Interviewer: This site mixes charged side chains, hydrophobic patches and exposed backbone, and a binder must make up for the water it strips from the polar groups. The target is ribonuclease P protein component 4 from the TACK group: MRELARERIDILFNMAVKVYPHNKELARRYVFLAFKIAMRARIRIPRRWRWRYCKKCFSPMIPGVNALVRIKPKGESYIVIHCLDCGNIYRIPLKRRDRGR

The starting antibody Fv is: VH: DVQLQESGPSLVKPSQTLSLTCSVTGDSISEHNWSWIRKFPGNRLEYMGFVSPKGPVYYNPSLKSRISITRDTSKNQYYLDLNSVTTEDTATYYCANGGLEYWGQGTLVTVSA VL: DIVLTQSPATLSVTPGNSVSLSCRASQSIDFFLHWYQQKSHESPRLLIKYATTLESGIPSRFSGSGSGTDFTLSINSVETEDFGMYFCQQAYVNPLTFGGGTKLEIK

A model of the two together, with the target as the first chain:
């Protein structure tokens, strides 16, 4: 059950990234569906995708395409992601074990 | 099928502006992101930047204020302007879509007195 | 900027043998790495995206593996049309950056 849900989530994110240049609304629908599957299955979105979609507009966030993704200088453990589709900004810790939080 | 073709001068003098055009056929440029990449002698590739449908642009900080990427949807073309060039800007220039899936054939631009 | 280091710089191989090409990132980029092939007088051709996903139309003898900082492109039973340059590219943060390339040549 949970393994099938992870497979479906991965497929949907791959489809979203592939279709985004052609149909942004469909890409958002795929991401939103992946989000809903994770909620129903009570699992977290796989790490490879966890911070690669906008939680506000559900666009896939693709560096060089529709997102600015920057790492804070000087060994800071944060990524700053700016969704260019809706303007929302995310600050994400990189080392969860080091932060304990 | 989508095709991209670079055009512009093959020789540019130092301190001048390098100006290139990418002509896109087989699809409209109005709904997609479009990029410029260059390949230096010695096989080093550098991502230069993109222009997006809603207007935001991204420029590699290594190029600072020297770079401008614009588009003209009525001609289905987008453009690269690189100001104040030096011999270090000699490279093959490629246009590509935002995801770097489709590339033009490339055009060699030599910066020489 | 994230530096991608490819090794070896040149790899000589007899057709029919298998090879692995390495790409190492200066910091973790999770799975956000793409592989390109560029033959003489051609444009780069996307082979693998997101470390492991084979692009449509690419032969199944190509595969990608790795995550974090260490990535590998594998070619099972090299064919004569496979010789040329191979580049990795990170899609993790701006600016997008490329490795220095590995030249695959006939032994």
């Amino acid at each position: 059950m949970r393994e099938l849900a992870r497979e479906r989530i991965d497929i949907l994110f791959n489809m979203a990234v592939k279709v985004y240049p052609h149909n942004k609304e469909l890409a958002r629908r795929y991401v939103f569906l992946a989000f809903k599957i994770a909620m129903r299955a009570r699992i977290r979105i796989p790490r490879r995708w966890r911070w690669r979609y906008c939680k506000k507009c559900f666009s896939p966030m693709i560096p060089g395409v529709n997102a600015l993704v920057r790492i804070k200088p000087k060994g800071e453990s944060y990524i700053v992601i700016h969704c260019l589709d809706c303007g929302n900004i995310y600050r994400i810790p990189l080392k969860r074990r080091d932060r304990g939080r | 099928d989508v095709q991209l073709q670079e055009s512009g001068p093959s020789l540019v003098k130092p301190s001048q502006t390098l100006s290139l055009t990418c002509s896109v056929t087989g699809d409209s440029i109005s709904e997609h992101n479009w990029s410029w990449i260059r390949k230096f002698p010695g096989n080093r590739l550098e991502y230069m930047g993109f222009v997006s449908p809603k207007g935001p642009v991204y420029y590699n900080p290594s190029l600072k204020s020297r770079i401008s990427i614009t588009r003209d949807t009525s001609k289905n073309q987008y453009y690269l302007d690189l100001n104040s060039v030096t011999t270090e800007d000699t490279a093959t220039y490629y246009c590509a879509n935002g995801g770097l899936e489709y590339w033009g054939q490339g055009t060699l631009v030599t910066v020489s007195a | 900027d994230i530096v991608l280091t490819q090794s070896p710089a040149t790899l000589s191989v007899t057709p029919g043998n298998s090879v692995s090409l390495s790409c190492r990132a200066s910091q973790s980029i999770d799975f956000f790495l793409h592989w390109y092939q560029q033959k003489s007088h051609e444009s780069p051709r996307l082979l693998i995206k997101y470390a492991t996903t084979l692009e449509s139309g690419i032969p199944s003898r190509f595969s990608g593996s790795g995550s974090g900082t260490d990535f590998t492109l594998s070619i099972n039973s090299v064919e004569t049309e496979d010789f040329g340059m191979y580049f990795c590219q990170q899609a993790y943060v701006n600016p997008l950056t490329f490795g220095g390339g590995t030249k695959l040549e006939i032994k």

How should I read your answers?

Designer: Every structure and outcome is computed, with none measured by experiment. Binder residues carry HC or LC, for heavy or light chain, and unlabelled residues are the target's. Numbering is sequential along each chain.

Interviewer: HC Pro56 has no steady partner. How would you categorise HC Pro56Ile?

Designer: As affinity-enhancing in the prediction, so it becomes the baseline. Isoleucine reaches Leu84, and that hydrophobic contact probably outweighs LC Tyr92 losing Ile79.

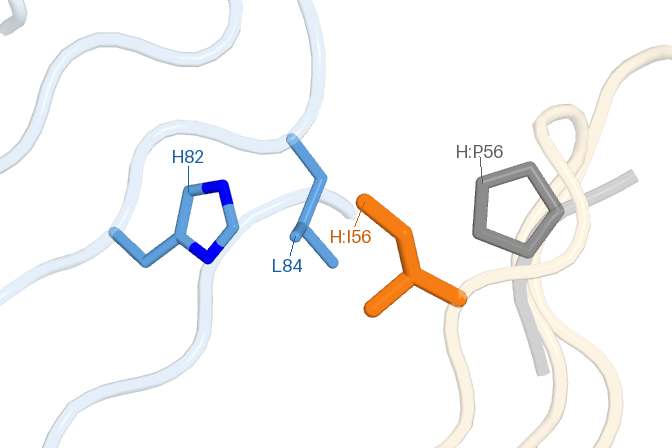
HC Pro56Ile beside His82 and Leu84, with the old side chain gray, the new one orange and target residues blue. Here and below, any dashes link polar atoms that lie close in one sampled model; the text counts only contacts that most of the models share.

Interviewer: LC Val93 rests against Val69 and Ile71. Does LC Val93Glu impair binding?

Designer: Yes, predicted binding is severely impaired, and no reliable pose emerges. A carboxylate is probably costly to bury against two hydrophobic side chains.

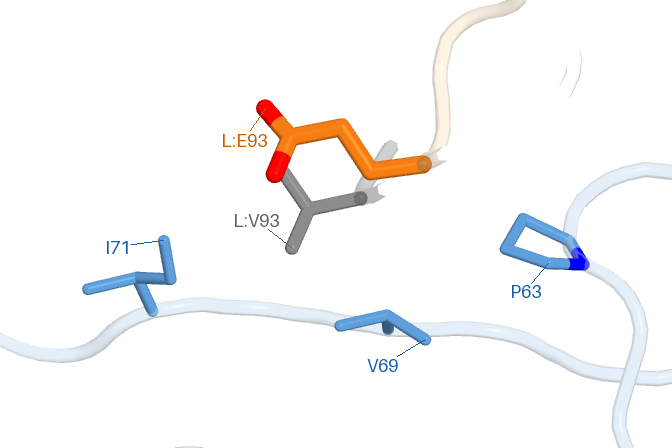
LC Val93Glu near Pro63, Val69 and Ile71.

Interviewer: How would binding shift with LC Val93Thr, against that same pair?

Designer: It would likely weaken sharply, again without a dependable pose. Threonine nearly matches valine's shape, which points to its hydroxyl as the problem.

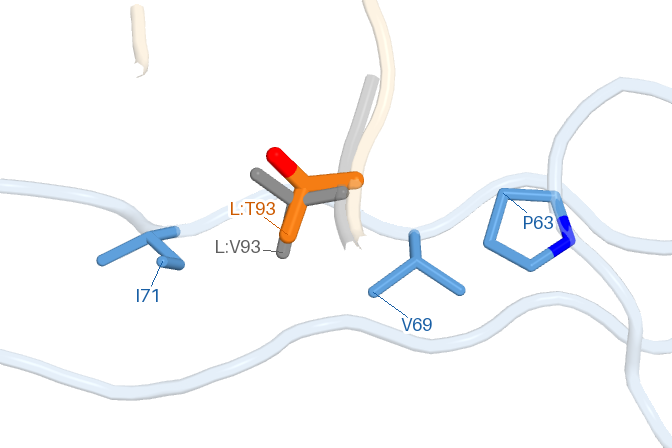
LC Val93Thr near Pro63, Val69 and Ile71.

Interviewer: HC Gly99 grazes Val65, and HC Glu101 grazes Pro21. Is binding impaired by HC Gly99Asp/Glu101Asp with LC Val93Ile?

Designer: Yes, heavily in the model, which cannot place the binder reliably. Isoleucine keeps the hydrophobic character, but its effect cannot be separated from that of the aspartates.

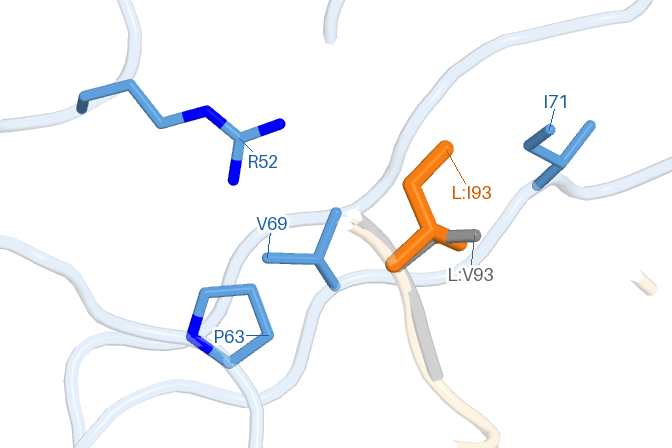
LC Val93Ile near Arg52, Pro63, Val69 and Ile71.

Interviewer: HC Asn33 hydrogen-bonds to the Gly64 and Val65 backbone, while LC Asn94 touches Leu68 and bonds to Val69. Categorise HC Asn33Phe with LC Val93Phe/Asn94Gly.

Designer: Strongly affinity-reducing, as computed, with no settled pose. Two new rings may crowd the interface, and glycine may loosen its loop.

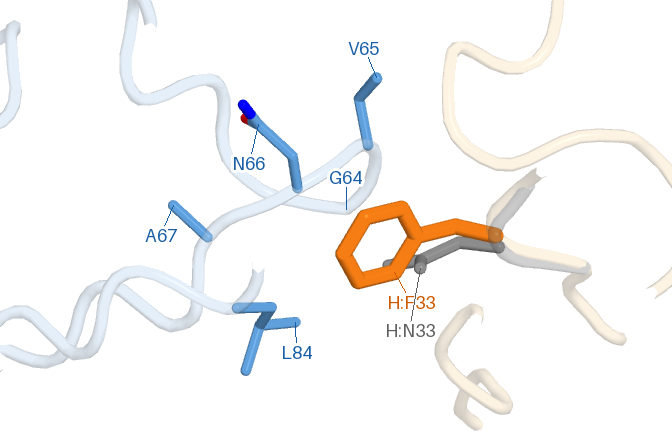
HC Asn33Phe, laid onto the baseline pose, near Gly64 and Val65.

Interviewer: LC Phe31 lies against Arg48 and Trp49, and LC Phe32 against Arg52. Does LC Phe31Val/Phe32Tyr/Val93Phe impair binding?

Designer: Yes, modelled binding is impaired. LC Tyr32 hydrogen-bonds to Arg52 and LC Phe93 keeps Val69 and Ile71, but LC Val31 holds nothing steadily, and HC bonds to Gly64 and Asp85 disappear. Those losses may outweigh the gains.

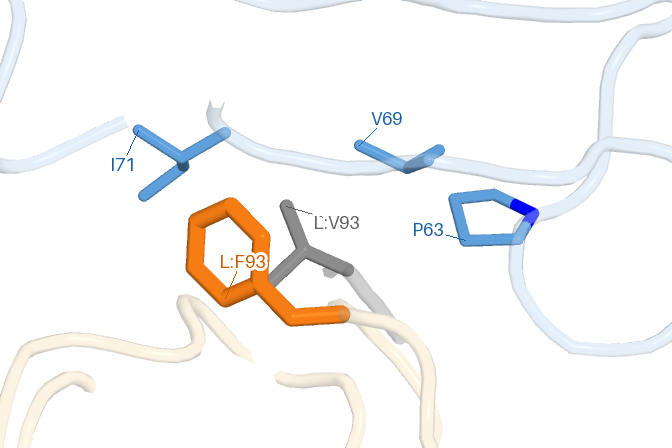
LC Val93Phe near Pro63, Val69 and Ile71.

Interviewer: HC Tyr102 only brushes His22. How would binding shift with HC Tyr102Phe?

Designer: It is expected to stay about the same. Phenylalanine finds no steady contact, so the hydroxyl seems dispensable. The baseline still carries only HC Pro56Ile.

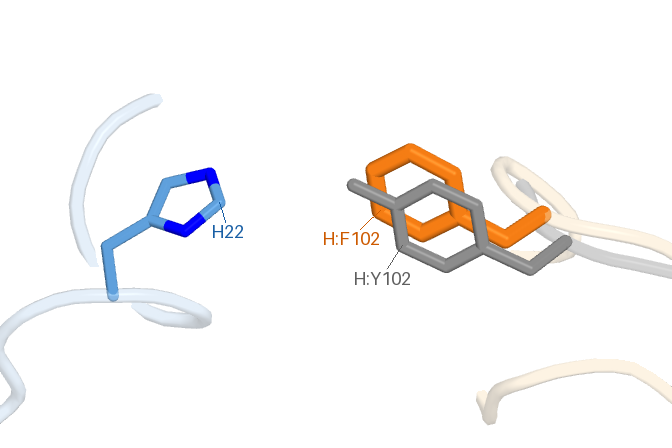
HC Tyr102Phe near His22.

Interviewer: LC Tyr92 sits against Trp51 and Arg52, and its backbone bonds to Arg52. Is binding impaired by LC Tyr92Leu?

Designer: Yes, greatly in the prediction, and the pose becomes uncertain. Leucine probably cannot replace a broad ring beside tryptophan and arginine, both good partners for aromatics.

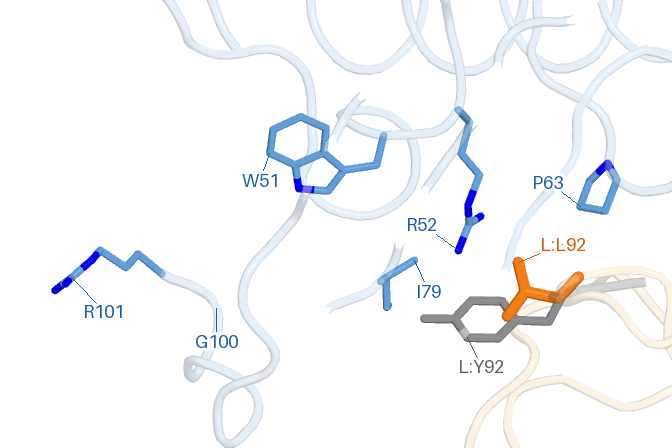
LC Tyr92Leu near Trp51, Arg52, Pro63 and Ile79.

Interviewer: HC Phe50 covers Gly64 and Leu84, HC Ser52 skims Leu84, and LC Ala91 skims Arg52 and Pro63. Categorise HC Phe50Met/Ser52Trp with LC Ala91Trp.

Designer: Predicted to be strongly affinity-reducing, with no trustworthy pose. The tryptophans may not fit where small residues sit, though losing the phenyl ring could also matter.

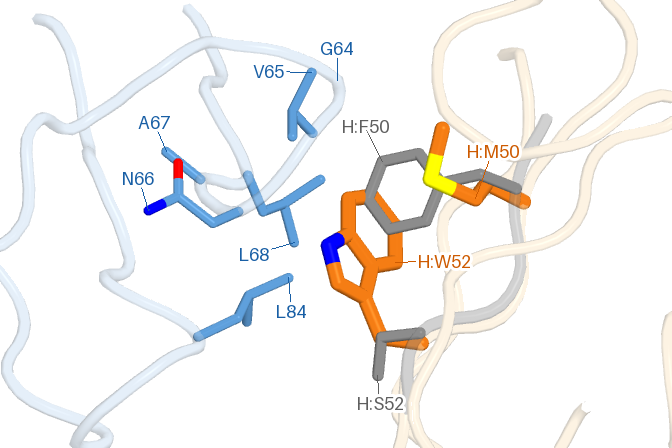
HC Phe50Met/Ser52Trp near Gly64, Leu68 and Leu84.

Interviewer: Back at the valine facing Val69 and Ile71, how would binding shift with LC Val93Tyr?

Designer: It is expected to weaken. Tyrosine keeps both contacts and adds Ile79, but the LC Tyr92 backbone loses its bond to Arg52. The ring seems to supply hydrophobic surface while disturbing its neighbour.

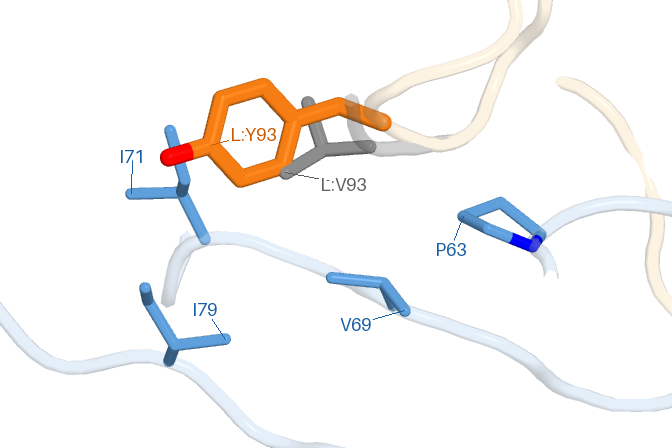
LC Val93Tyr near Val69, Ile71 and Ile79.

Interviewer: LC Asn94 touches Leu68 and bonds to the Val69 backbone through both side chain and main chain. Is binding impaired by LC Asn94Leu?

Designer: Not at all; predicted binding is greatly enhanced, and this mutant becomes the baseline. Leucine keeps the main-chain bond and lies against Pro63 as well as Leu68. Burying that nonpolar surface probably more than repays the lost side-chain bond. Elsewhere, HC Tyr58 gains Arg70 and HC Lys54 releases Asp85.

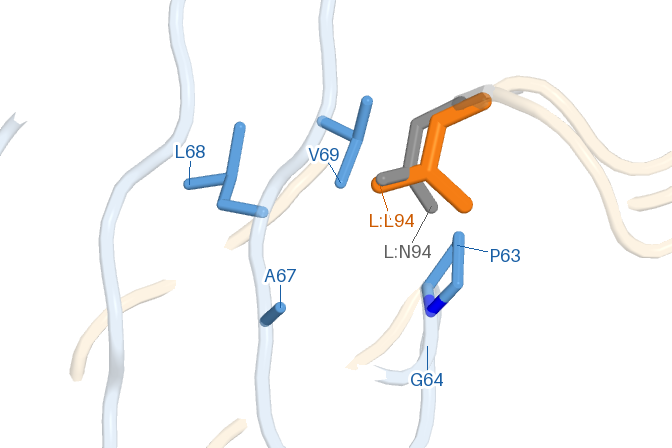
LC Asn94Leu near Pro63, Leu68 and Val69.

Interviewer: HC Tyr58 now contacts Leu68 and Arg70. Categorise HC Tyr58Trp.

Designer: Strongly affinity-reducing in the model. Tryptophan keeps Leu68 but loses Arg70. The larger ring may fit poorly, though one lost contact hardly explains so large a drop.

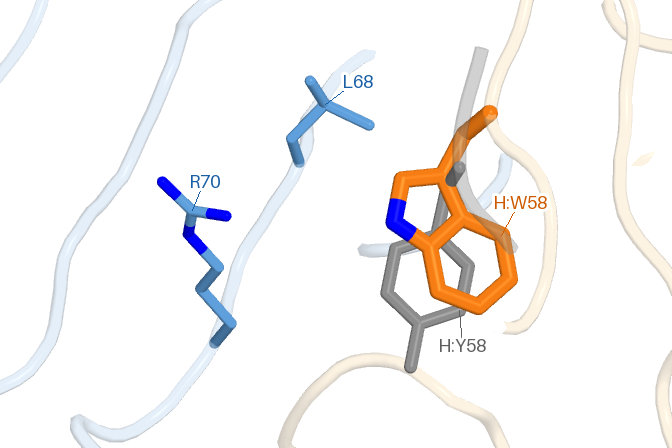
HC Tyr58Trp near Leu68 and Arg70.

Interviewer: HC His32 and LC Gln27 have no steady partners in the baseline. Does HC His32Asn/Tyr58Trp with LC Gln27Leu impair binding?

Designer: Yes, computed binding is impaired. Tryptophan again misses Arg70, HC Asn32 brushes Lys24, LC Leu27 brushes Ile71, and HC Lys54 regains Asp85. The added edits may together soften the tryptophan's cost.

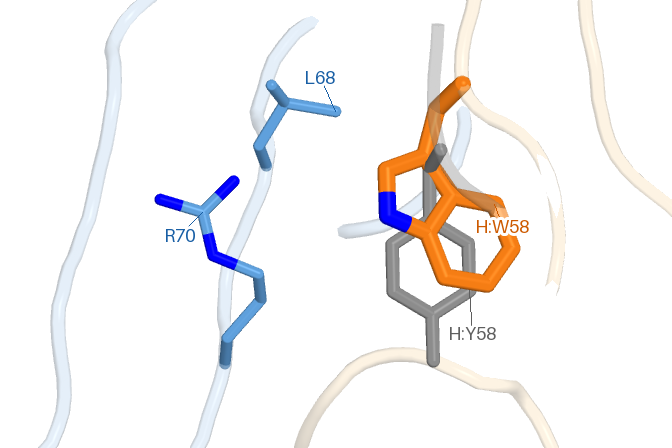
HC Tyr58Trp in the combined mutant, near Leu68 and Arg70.

Interviewer: HC Pro53, like HC His32, lacks steady contact, while HC Asn33 bonds to the Gly64 and Val65 backbone. How would binding shift with HC His32Asn/Asn33Ala/Pro53Ala?

Designer: It is predicted to strengthen, and all three edits join the baseline. HC Asn32 rests on Pro21 and bonds to its backbone, HC Ala33 touches Val65 without the old bonds, and HC Ala53 stays free. HC Lys54 engages Asp85 and LC Phe32 gains Arg48, while LC Thr53 loses Lys18. The loops may settle better, but no single edit can take the credit.

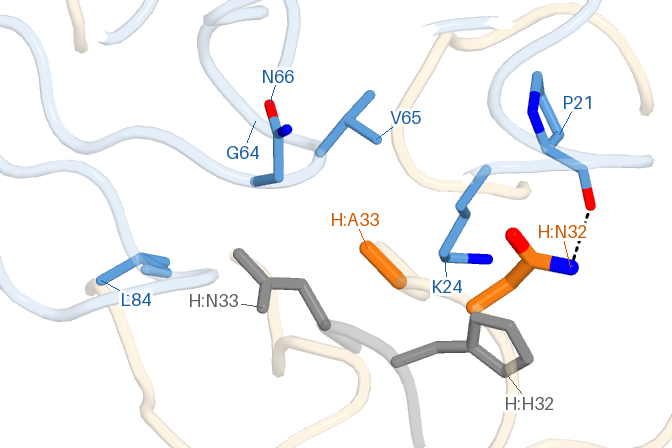
HC His32Asn/Asn33Ala near Pro21, Lys24, Gly64 and Val65.

Interviewer: HC Asn32 holds Pro21, HC Lys54 holds Asp85, and LC Phe32 spans Arg48, Trp49 and Arg52. Is binding impaired by HC Asn32Tyr/Lys54Arg with LC Phe32Tyr?

Designer: Yes, in the prediction. HC Tyr32 adds a bond to the His22 backbone, and HC Arg54 keeps the Asp85 bond without the packing. LC Tyr32 bonds to the Arg48 backbone but lies against Arg52 alone. The extra hydrogen bonds apparently fail to repay the lost packing.

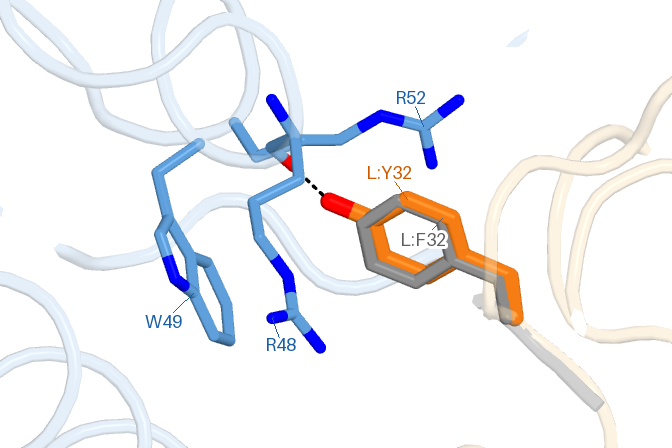
LC Phe32Tyr near Arg48, Trp49 and Arg52.

Interviewer: HC Gly99 just grazes Val65. Categorise HC Gly99Asp on its own.

Designer: Strongly affinity-reducing, as modelled. Aspartate only skims Pro21 and Val65, while HC Asn32 loses its Pro21 bond and LC Phe32 loses Trp49. A charge may be unwelcome beside these nonpolar residues, or the loop may need glycine's flexibility.

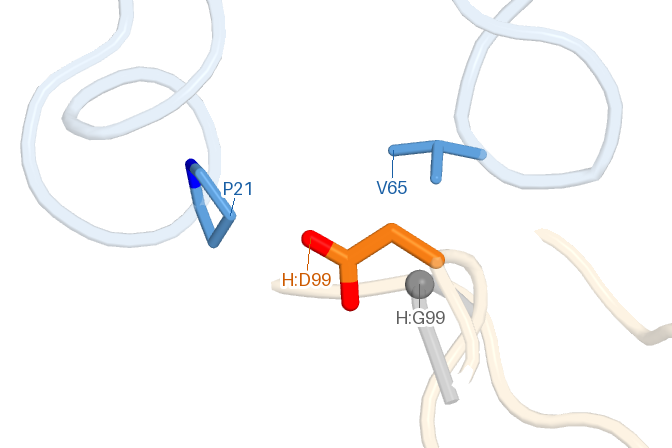
HC Gly99Asp near Pro21 and Val65.

Interviewer: HC Gly98 lightly meets Pro63 through Val65, LC Asp30 forms a salt bridge with Arg47, and LC Leu94 covers Pro63 and Leu68. Does HC Gly98Ser with LC Asp30Tyr/Leu94Arg impair binding?

Designer: Yes, predicted binding suffers badly, with no convincing pose. Removing a salt bridge and putting charge on a hydrophobic patch are both plausible causes, and serine may add crowding.

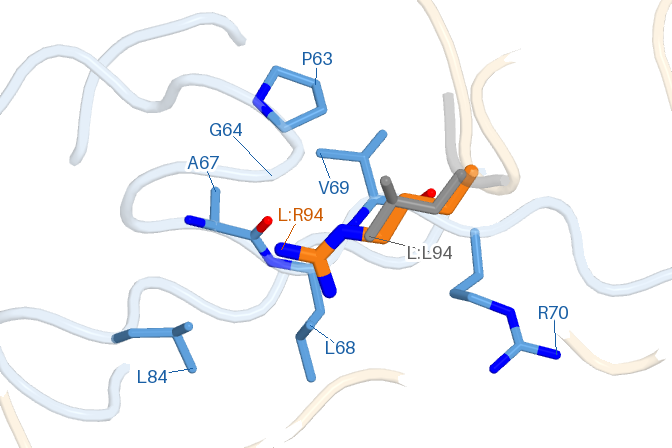
LC Leu94Arg, laid onto the baseline pose, near Pro63, Leu68 and Val69.

Interviewer: Which design comes out best overall?

Designer: The one carrying HC His32Asn/Asn33Ala/Pro53Ala/Pro56Ile and LC Asn94Leu. Its interface is confidently modelled, and its predicted binding is far better than at the start: VH: DVQLQESGPSLVKPSQTLSLTCSVTGDSISENAWSWIRKFPGNRLEYMGFVSAKGIVYYNPSLKSRISITRDTSKNQYYLDLNSVTTEDTATYYCANGGLEYWGQGTLVTVSA VL: DIVLTQSPATLSVTPGNSVSLSCRASQSIDFFLHWYQQKSHESPRLLIKYATTLESGIPSRFSGSGSGTDFTLSINSVETEDFGMYFCQQAYVLPLTFGGGTKLEIK

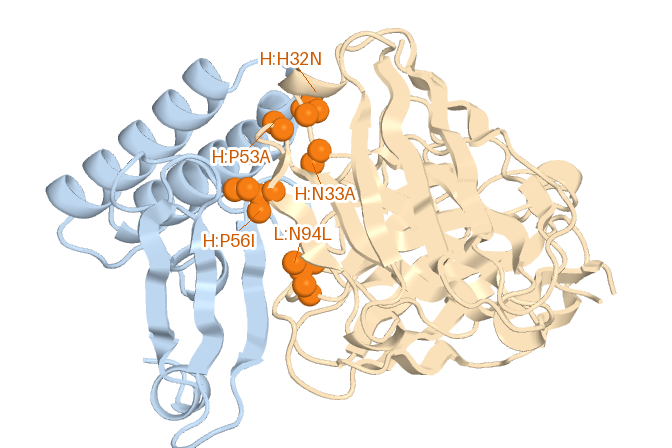
The whole final complex, with the target pale blue, the binder pale orange and side chains that differ from the start as orange spheres.

Interviewer: What does this target want from a binder?

Designer: The predictions favor aliphatic side chains on its hydrophobic patches: LC Leu94 on Pro63 and Leu68, keeping its main-chain bond to Val69; compact LC Val93 on Val69 and Ile71; and HC Ile56 on Leu84. They also favor tyrosine at LC 92, against Arg52, and at HC 58, against Leu68.

Other preferences are less certain because they come from combined edits. These include phenylalanines at HC 50, LC 31 and LC 32, the LC Asp30 salt bridge to Arg47, a small HC Ala33, and bonds from HC Asn32 and HC Lys54 to the target backbone.

The predictions argue against glutamate, threonine or tyrosine at LC 93, leucine at LC 92, tryptophan at HC 58, and aspartate in place of HC Gly99. Broadly, they favor well-fitted packing over extra hydrogen bonds gained at its expense.